Researcher: The target is a SUEL-type lectin domain-containing protein from Poeciliinae: SSPTIRSVVACEESMAGLVCAENEPITVISATYGRSDQTTCSNGIPDDQTKNTDCAMKTNLVVQRIRRCEGQFLCPVFVSSSVFGDPCVGTYKYLEVKYICECE

The starting antibody Fv, numbered sequentially along each chain, is: VH: QVQLKQSDAELVKPGASVKISCKASGYGALGQEIHWVKQKPEQGLDWIGYIIMLPSFIKYNEKFKDKVTLTADKSSSTASMHLNSLTSEDSAVYFCKRFDVQDYYWGQGTTLTVSS VL: DILMTQSHKFMSTSVGDRVSITCKASQDIEDDLAWYQQKPGRSPKVLIYSANTLQTGVPDRFTGSGSGTDFTLTISNVQSEDLTDYFCQQDYSFPETFGVGTKLELK

Predicted complex (target, then binder):
């Protein structure tokens, strides 16, 4: 069957988990750390911390941390500016990863 | 800033076991990867594996999976590395480390000497 | 396992010189490479990560370059405190692996 793109979103200071069935290794499609809309990870967050939606981390650190999940079937990732760097101070951020689970 | 404080140097006999600890302090320490590295003089560094304390997750270098057991005590934010069946080849300095973009989160090192 | 090779175990230089230390990966690791400095009896200190990003607090006489398989740490205007050990590390794939190091000595 066709592979389905999976998505995980994890807010600042939480754990993201990429999960595939055993023998279906993770292949990462994209990963971004920042904020691209006002509603994701916004519950209980002041409006002035969610208004900047032009906040995207395209640095090698985001790619480095998430690419290590390739070939695994379980990959926990801590989401923090201490891990990824801070693309926009004062904005409440999140990690979004798109991936597939697929036998080679 | 996160600091990593390791236990004191150990002198042990062959065949014994030893526990080396690494206390992590600072915001978010329980969710971060605590890596372990072995350094022998003139032989460079070997990566042993890492542990995440909460949620509990461990990854080993295959080379060390029968020698090393990684554990954590969440209440004290302390990761520990247990080495079994010690031989002279286990004599080394052992470091814990964590990655951070703000730098320099290696423990001070723990010297293990295995001598008969 | 990805083998990290530093071709020179020792390099001689003088204070004020420019020196380049090389590291070669056995396969393409993109830019997932860090450079460390280690003084005797001390913990390693990261100088450069992601191949060319200078760590906060590290003097700008240290520069990193390269990608893929060939990487270089360049020290311009060498200072006496720079005469110590340097090694590279990849974390592109597990297990993480390290170069055996290059010792920078006074000529």
């Amino acid at each position: 069957s066709s592979p389905t793109i999976r998505s995980v979103v994890a807010c600042e200071e939480s754990m993201a988990g990429l999960v595939c069935a055993e023998n279906e290794p993770i292949t990462v499609i994209s990963a971004t750390y920042g904020r691209s809309d006002q509603t994701t990870c916004s519950n209980g967050i002041p409006d002035d911390q969610t208004k900047n939606t032009d906040c995207a981390m395209k640095t090698n650190l985001v790619v480095q941390r998430i690419r290590r999940c390739e070939g695994q079937f379980l990959c926990p990732v801590f989401v923090s500016s201490s891990v990824f760097g801070d693309p926009c101070v004062g904005t409440y951020k999140y990690l979004e990863v798109k991936y597939i689970c697929e036998c080679e | 800033q996160v600091q990593l404080k390791q236990s004191d140097a150990e002198l042990v006999k062959p065949g014994a076991s030893v526990k080396i600890s690494c206390k992590a302090s600072g915001y978010g320490a329980l969710g971060q990867e605590i890596h372990w590295v072995k350094q022998k003089p003139e032989q460079g560094l070997d990566w042993i594996g890492y542990i995440i304390m909460l949620p509990s997750f461990i990854k080993y270098n295959e080379k060390f999976k029968d020698k090393v057991t990684l554990t954590a005590d969440k209440s004290s934010s302390t990761a520990s590395m247990h080495l079994n069946s010690l031989t002279s080849e286990d004599s080394a300095v052992y470091f814990c480390k964590r990655f951070d973009v703000q730098d320099y989160y290696w423990g001070q090192g723990t010297t293990l000497t295995v001598s008969s | 396992d990805i083998l990290m090779t530093q071709s020179h175990k020792f390099m001689s230089t003088s204070v004020g010189d420019r020196v380049s230390i090389t590291c070669k990966a056995s396969q393409d690791i993109e830019d997932d490479l860090a450079w460390y400095q280690q003084k005797p009896g001390r913990s390693p200190k990261v100088l450069i990560y992601s191949a060319n990003t200078l760590q906060t607090g590290v003097p700008d006489r240290f520069t990193g370059s390269g990608s893929g398989t060939d990487f270089t740490l360049t020290i311009s205007n060498v200072q006496s405190e720079d005469l110590t050990d340097y090694f590279c590390q990849q974390d592109y794939s597990f297990p993480e692996t390290f170069g055996v190091g290059t010792k920078l000595e006074l000529k």

Modeller: All structures and outcomes here come from computational prediction, not from an assay.

Researcher: Do heavy Y27R, P55L and D100H give this binder better affinity than the starting design has?

Modeller: No, far poorer predicted affinity. Originally, heavy Y27 rests against target E13, heavy P55 meets target M15, and heavy D100 grazes target S82. The mutant has no reliable pose, so its contacts cannot explain the loss. The starting design remains the running best.

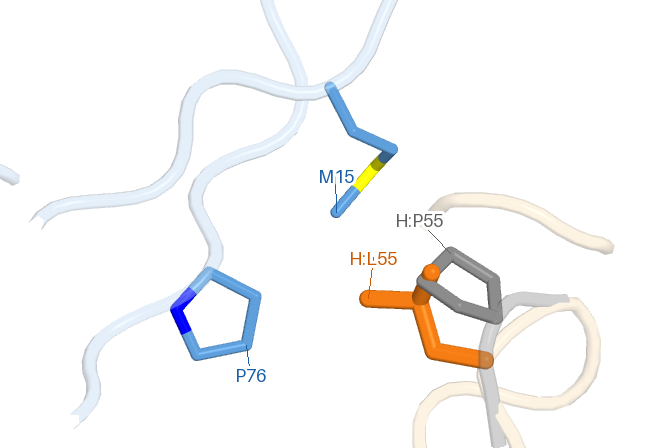
Heavy P55L is overlaid on the earlier pose, with the old side chain gray, the new one orange, and target M15 and P76 blue. Each close-up shows one of several predicted models, with close polar atoms joined by dashes; a bond that most other predictions lack is treated as absent in the text.

Researcher: What's the verdict on heavy Q32H?

Modeller: Favourable: predicted binding improves greatly. Both side chains at this CDR-H1 position lie against target F78, and heavy A29 now joins in. Histidine's flat ring may suit that aromatic surface better than flexible glutamine does. This mutant becomes the running best.

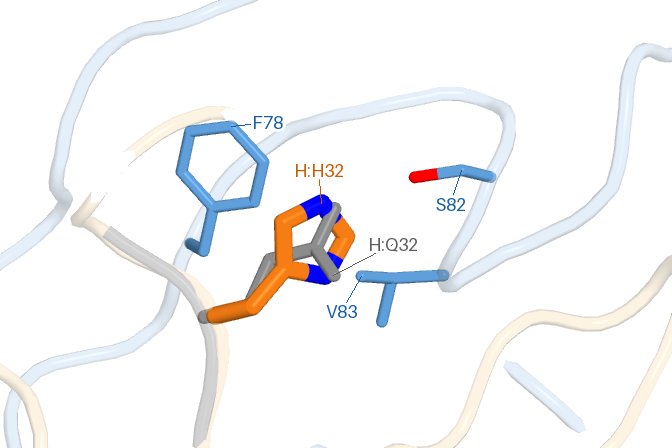
Heavy Q32H is shown with target F78, S82 and V83.

Researcher: Predict the consequence of heavy V101A for target engagement.

Modeller: Probably no change in engagement. In CDR-H3, alanine gives up valine's packing against target L61 and S82 but keeps the backbone hydrogen bond to S82. Heavy Y27 gains hydrogen bonds to target E13 and S80, perhaps offsetting packing lost here and elsewhere. The running best keeps valine.

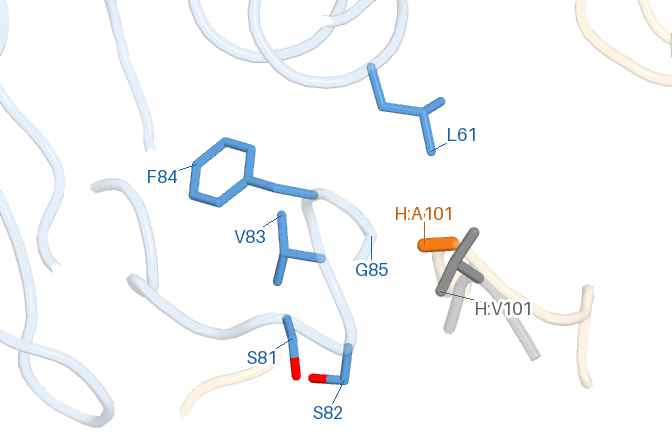
Heavy V101A appears beside target L61 and S81 through G85.

Researcher: Could heavy K59S and F99E with light E96Y give the binder a tighter hold?

Modeller: No, a far looser hold is predicted. In the running best, heavy K59 hydrogen-bonds to target Q72, heavy F99 nestles against target L61, R65 and V83, and light E96 forms a salt bridge with target R68. Losing a charge pair and putting a charge near hydrophobic residues could both hurt, but the mutant cannot be placed reliably. None of these mutations is kept.

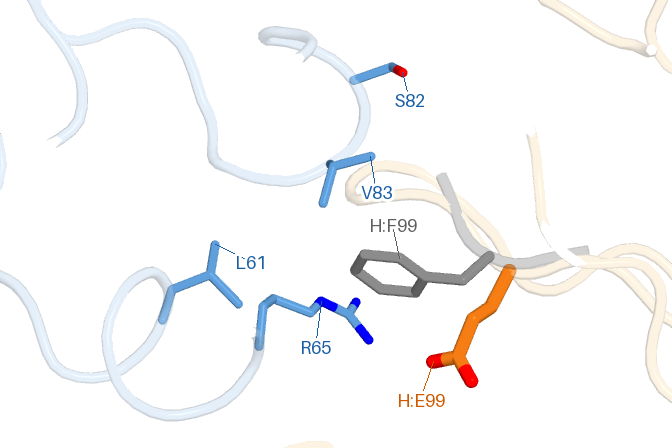
Heavy F99E is shown with target L61, R65, S82 and V83.

Researcher: Is heavy F57M plus F99Q a neutral change as far as binding goes?

Modeller: No, it's predicted to be highly detrimental. It removes the CDR-H2 ring covering target L74 and P76, and the CDR-H3 ring against target L61, R65 and V83. Lost hydrophobic packing is a plausible cause, though the new pose is too uncertain to tell. Both phenylalanines stay.

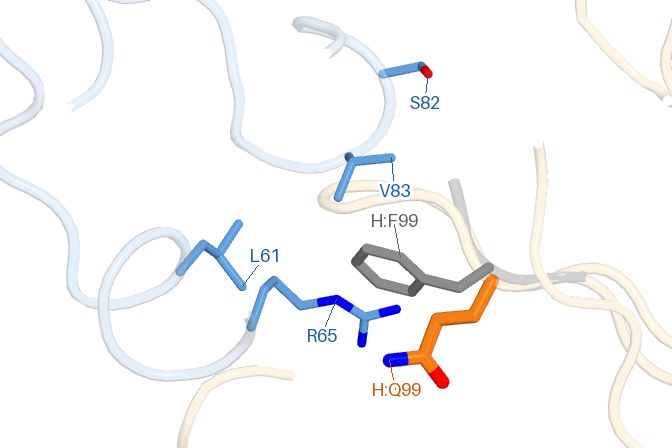
Heavy F99Q is overlaid on the earlier pose beside target L61, R65, S82 and V83.

Researcher: Does heavy V101A with light D91L strengthen how the binder holds onto the target?

Modeller: Yes, it strengthens predicted binding. Heavy A101 again keeps the backbone bond to target S82. In CDR-L3, light D91 had salt bridges to target R65 and R68, whereas leucine only brushes R68. Heavy Y27 gains contacts with target E13 and F78, while heavy A29 and F99 lose packing.

Since heavy V101A alone is neutral, light D91L appears to make the difference, at least alongside alanine. Its contacts don't explain why, though burying an aspartate can cost more than its salt bridges repay. Both mutations enter the running best.

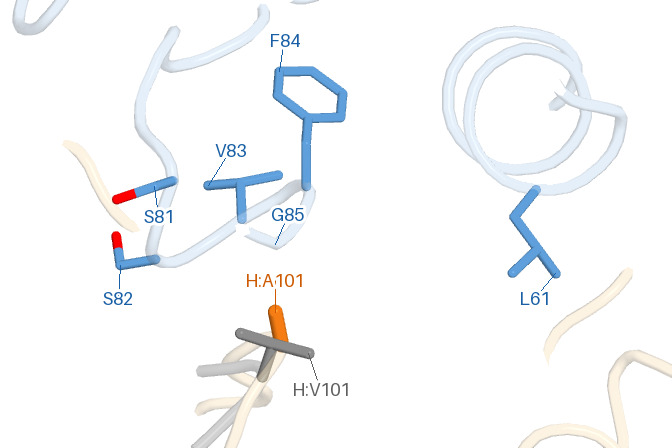
Heavy V101A is drawn with target L61 and S81 through G85.

Researcher: Does heavy P55W give better affinity than the running best has?

Modeller: No, about equal predicted affinity. Proline in CDR-H2 touches target M15, and tryptophan extends to target P76 as well. There seems to be room for a large ring but little reward for it, so proline stays.

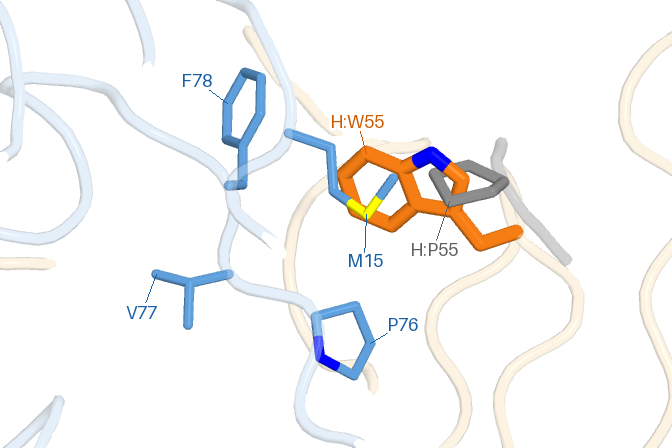
Heavy P55W appears with target M15, P76, V77 and F78.

Researcher: What's the verdict on heavy H32Y?

Modeller: Unfavourable, with much weaker predicted binding. Tyrosine preserves histidine's contacts with target F78 and V83 and its hydrogen bond to target S82, but no longer packs against that serine. Heavy Y27 also loses packing against target E13 and F78 and its hydrogen bond to target S80. Despite new contacts from heavy A29 and A101, the larger ring may unsettle CDR-H1. Histidine stays.

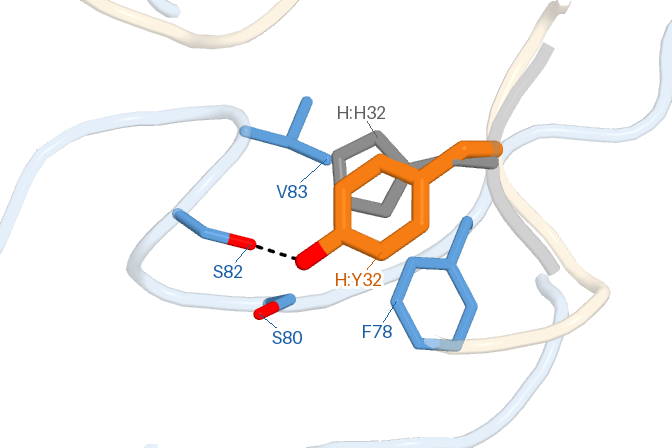
Heavy H32Y is shown with target F78, S80, S82 and V83.

Researcher: Predict the consequence of light E96Y on its own.

Modeller: Probably much weaker engagement. This CDR-L3 glutamate forms a salt bridge with target R68. Tyrosine lies against the arginine and hydrogen-bonds to it, while heavy Y27 loses its packing with target F78. A neutral partner seems a poor substitute for the negative charge here, and glutamate is retained.

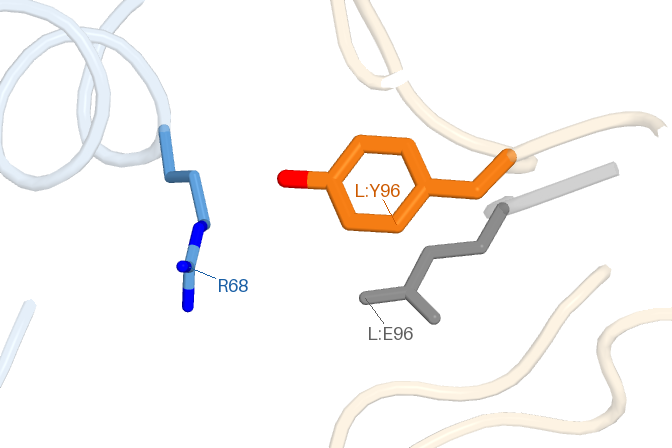
Light E96Y is drawn beside target R68.

Researcher: Could heavy F57Y give the binder a tighter hold?

Modeller: No, the modelled hold stays similar. The ring still covers target L74 and P76, and tyrosine adds hydrogen bonds to target Q72 and the backbone of L74. These may merely replace bonds to water. The running best keeps phenylalanine.

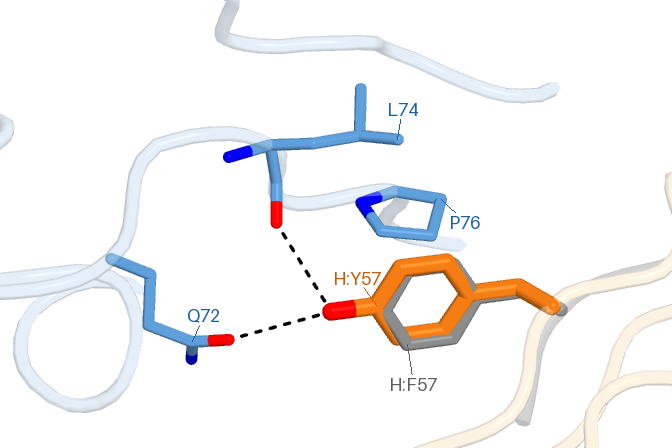
Heavy F57Y appears with target Q72, L74 and P76.

Researcher: Is heavy H32Q with light L91W a neutral change?

Modeller: No, it's expected to be very detrimental, and no dependable pose emerges. Heavy H32 had fitted against target F78, S82 and V83, while light L91 only skimmed target R68. Undoing the earlier histidine gain probably hurts, and tryptophan may add crowding, but their shares can't be separated. Neither is carried forward.

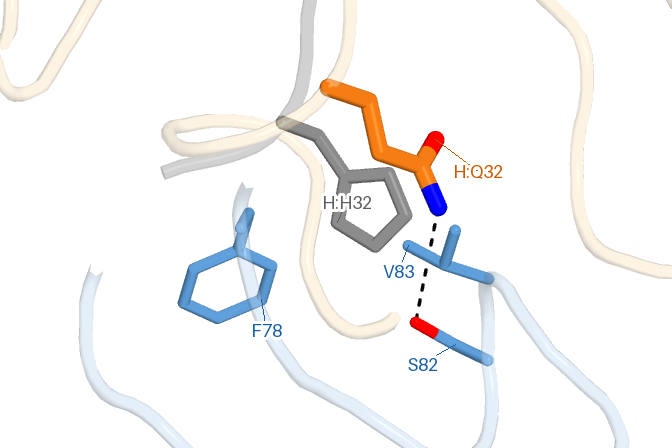
Heavy H32Q is shown with target F78, S82 and V83.

Researcher: Does heavy F99I with light D31N and D32A strengthen the binder's hold?

Modeller: Yes, it strengthens computed binding. At heavy position 99, neither phenylalanine in the running best nor isoleucine contacts the target consistently. In CDR-L1, light N31 hydrogen-bonds to target Q64, which aspartate hardly reached. Light A32 gives up a salt bridge to target R67 and just grazes Q64, while heavy E33 gains one with target R65. The new pairings may outweigh the lost one, though no single mutation can take the credit. All three join the running best.

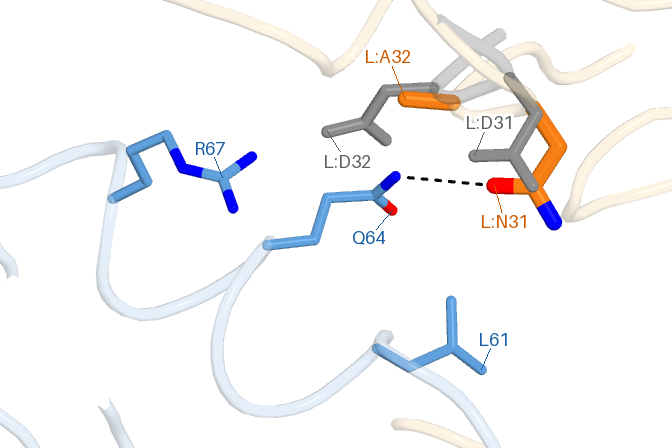
Light D31N and D32A are drawn with target L61, Q64 and R67.

Researcher: Do heavy Y27E and light L91K give better affinity than the running best has?

Modeller: No, far poorer predicted affinity. Heavy Y27 hydrogen-bonds to target E13 and S80 and lies against E13, F78 and S82. Glutamate makes no lasting contact, and heavy H32 and D100 lose packing too. Light K91, like leucine, scarcely reaches target R68. Each mutation brings like charges near each other, so repulsion could contribute at either site. Both are dropped.

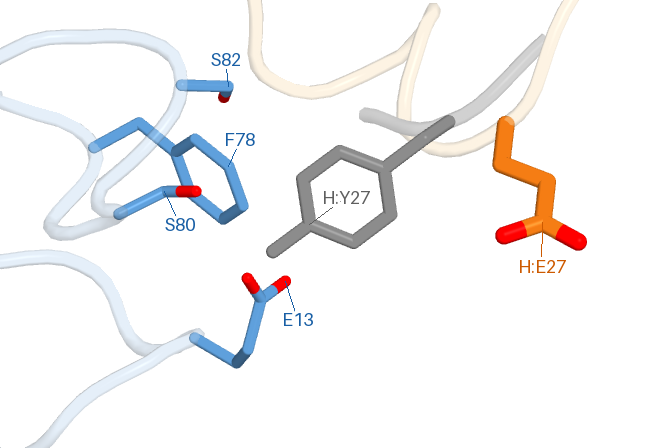
Heavy Y27E appears with target E13, F78, S80 and S82.

Researcher: What's the verdict on heavy A101L?

Modeller: Unfavourable, with much weaker binding predicted. Alanine tucks against target F84 while its backbone bonds to that of target S82. The leucine mutant has no trustworthy pose, but since valine and alanine are both tolerated, leucine may be too long for that close backbone approach. Alanine stays.

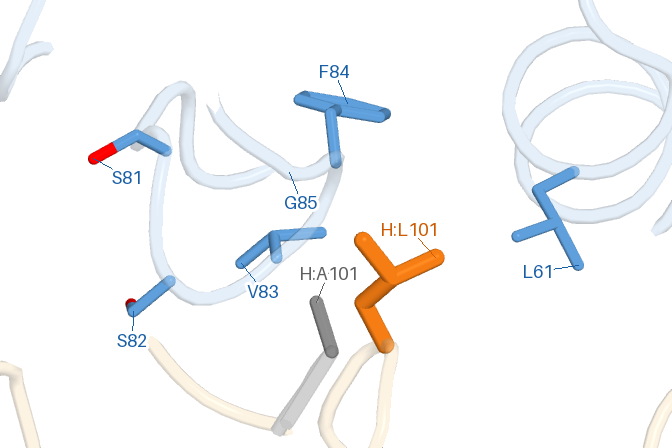
Heavy A101L is shown beside target L61 and S81 through G85.

Researcher: Predict the consequence of light S50T for target engagement.

Modeller: Probably no change in engagement. Serine and threonine in CDR-L2 both make only glancing contact with target L61, so the extra methyl group seems to find little to do. Serine is retained.

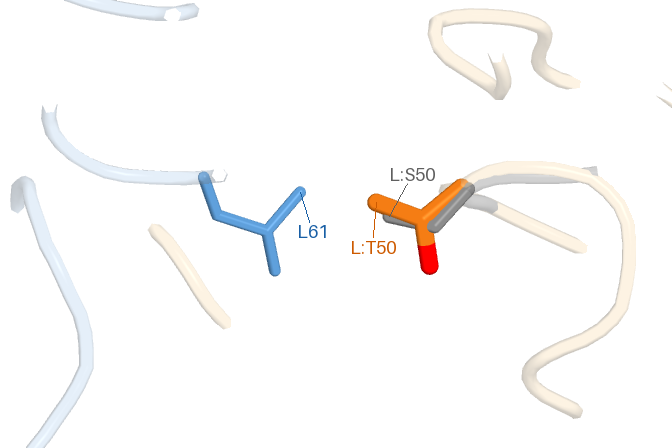
Light S50T is drawn with target L61.

Researcher: Could heavy F57L with light E96R give a tighter hold?

Modeller: No, a far looser hold is expected. Heavy F57L removes the ring over target L74 and P76, and light E96R puts a positive charge where glutamate paired with target R68. Repulsion would fit the earlier sensitivity of light E96, but the pose is unresolved and leucine may contribute too. The running best is unchanged.

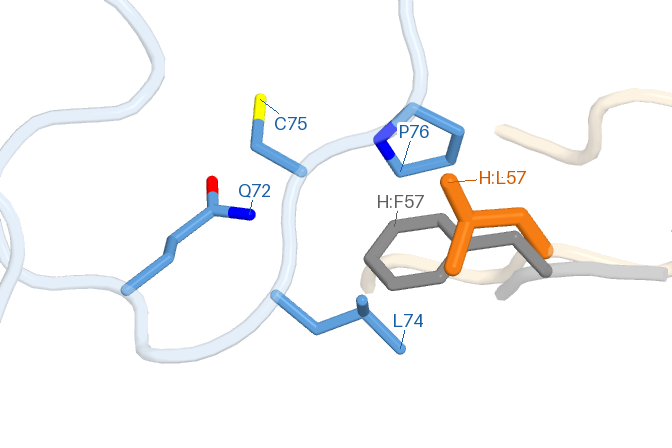
Heavy F57L is overlaid on the earlier pose beside target Q72, L74, C75 and P76.

Researcher: Which design is best overall?

Modeller: The one carrying heavy Q32H, F99I and V101A with light D31N, D32A and D91L. Its interface is confidently modelled, and its predicted binding is far better than the starting design's. Its sequence is: VH: QVQLKQSDAELVKPGASVKISCKASGYGALGHEIHWVKQKPEQGLDWIGYIIMLPSFIKYNEKFKDKVTLTADKSSSTASMHLNSLTSEDSAVYFCKRIDAQDYYWGQGTTLTVSS VL: DILMTQSHKFMSTSVGDRVSITCKASQDIENALAWYQQKPGRSPKVLIYSANTLQTGVPDRFTGSGSGTDFTLTISNVQSEDLTDYFCQQLYSFPETFGVGTKLELK

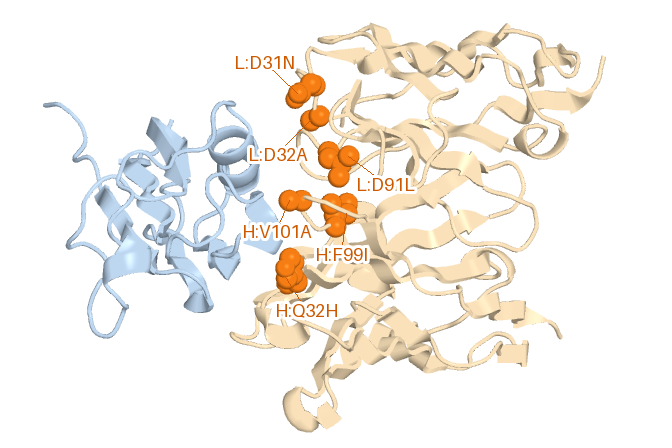
The whole final complex shows the target in pale blue, the binder in pale orange, and side chains that differ from the start as orange spheres.

Researcher: What does this target want from a binder?

Modeller: The predictions favour well-fitted rings around target F78 and S82: histidine at heavy 32, and tyrosine at heavy 27, which also bonds to target E13 and S80. They favour a small residue at heavy 101, where the backbone meets target S82. Heavy I52, P55 and F57 cover the hydrophobic patch of target M15, L74 and P76, with no evident reward for extra bulk at heavy 55 or a hydroxyl at heavy 57.

Along the target's basic helix, they favour selectively placed acids: light E96 for target R68, with heavy E33 and light E30, neither varied here, pairing with target R65 and R67. Not every acid seems needed, since the best design has neutral residues at light 31, 32 and 91, with light N31 bonding to target Q64.

They argue most directly against tyrosine or glutamine at heavy 32, leucine at heavy 101, and giving up the negative charge at light 96. Charges at heavy 27, polar residues at heavy 99, nonaromatic residues at heavy 57, and tryptophan or lysine at light 91 also look risky, though that evidence comes only from combined mutations.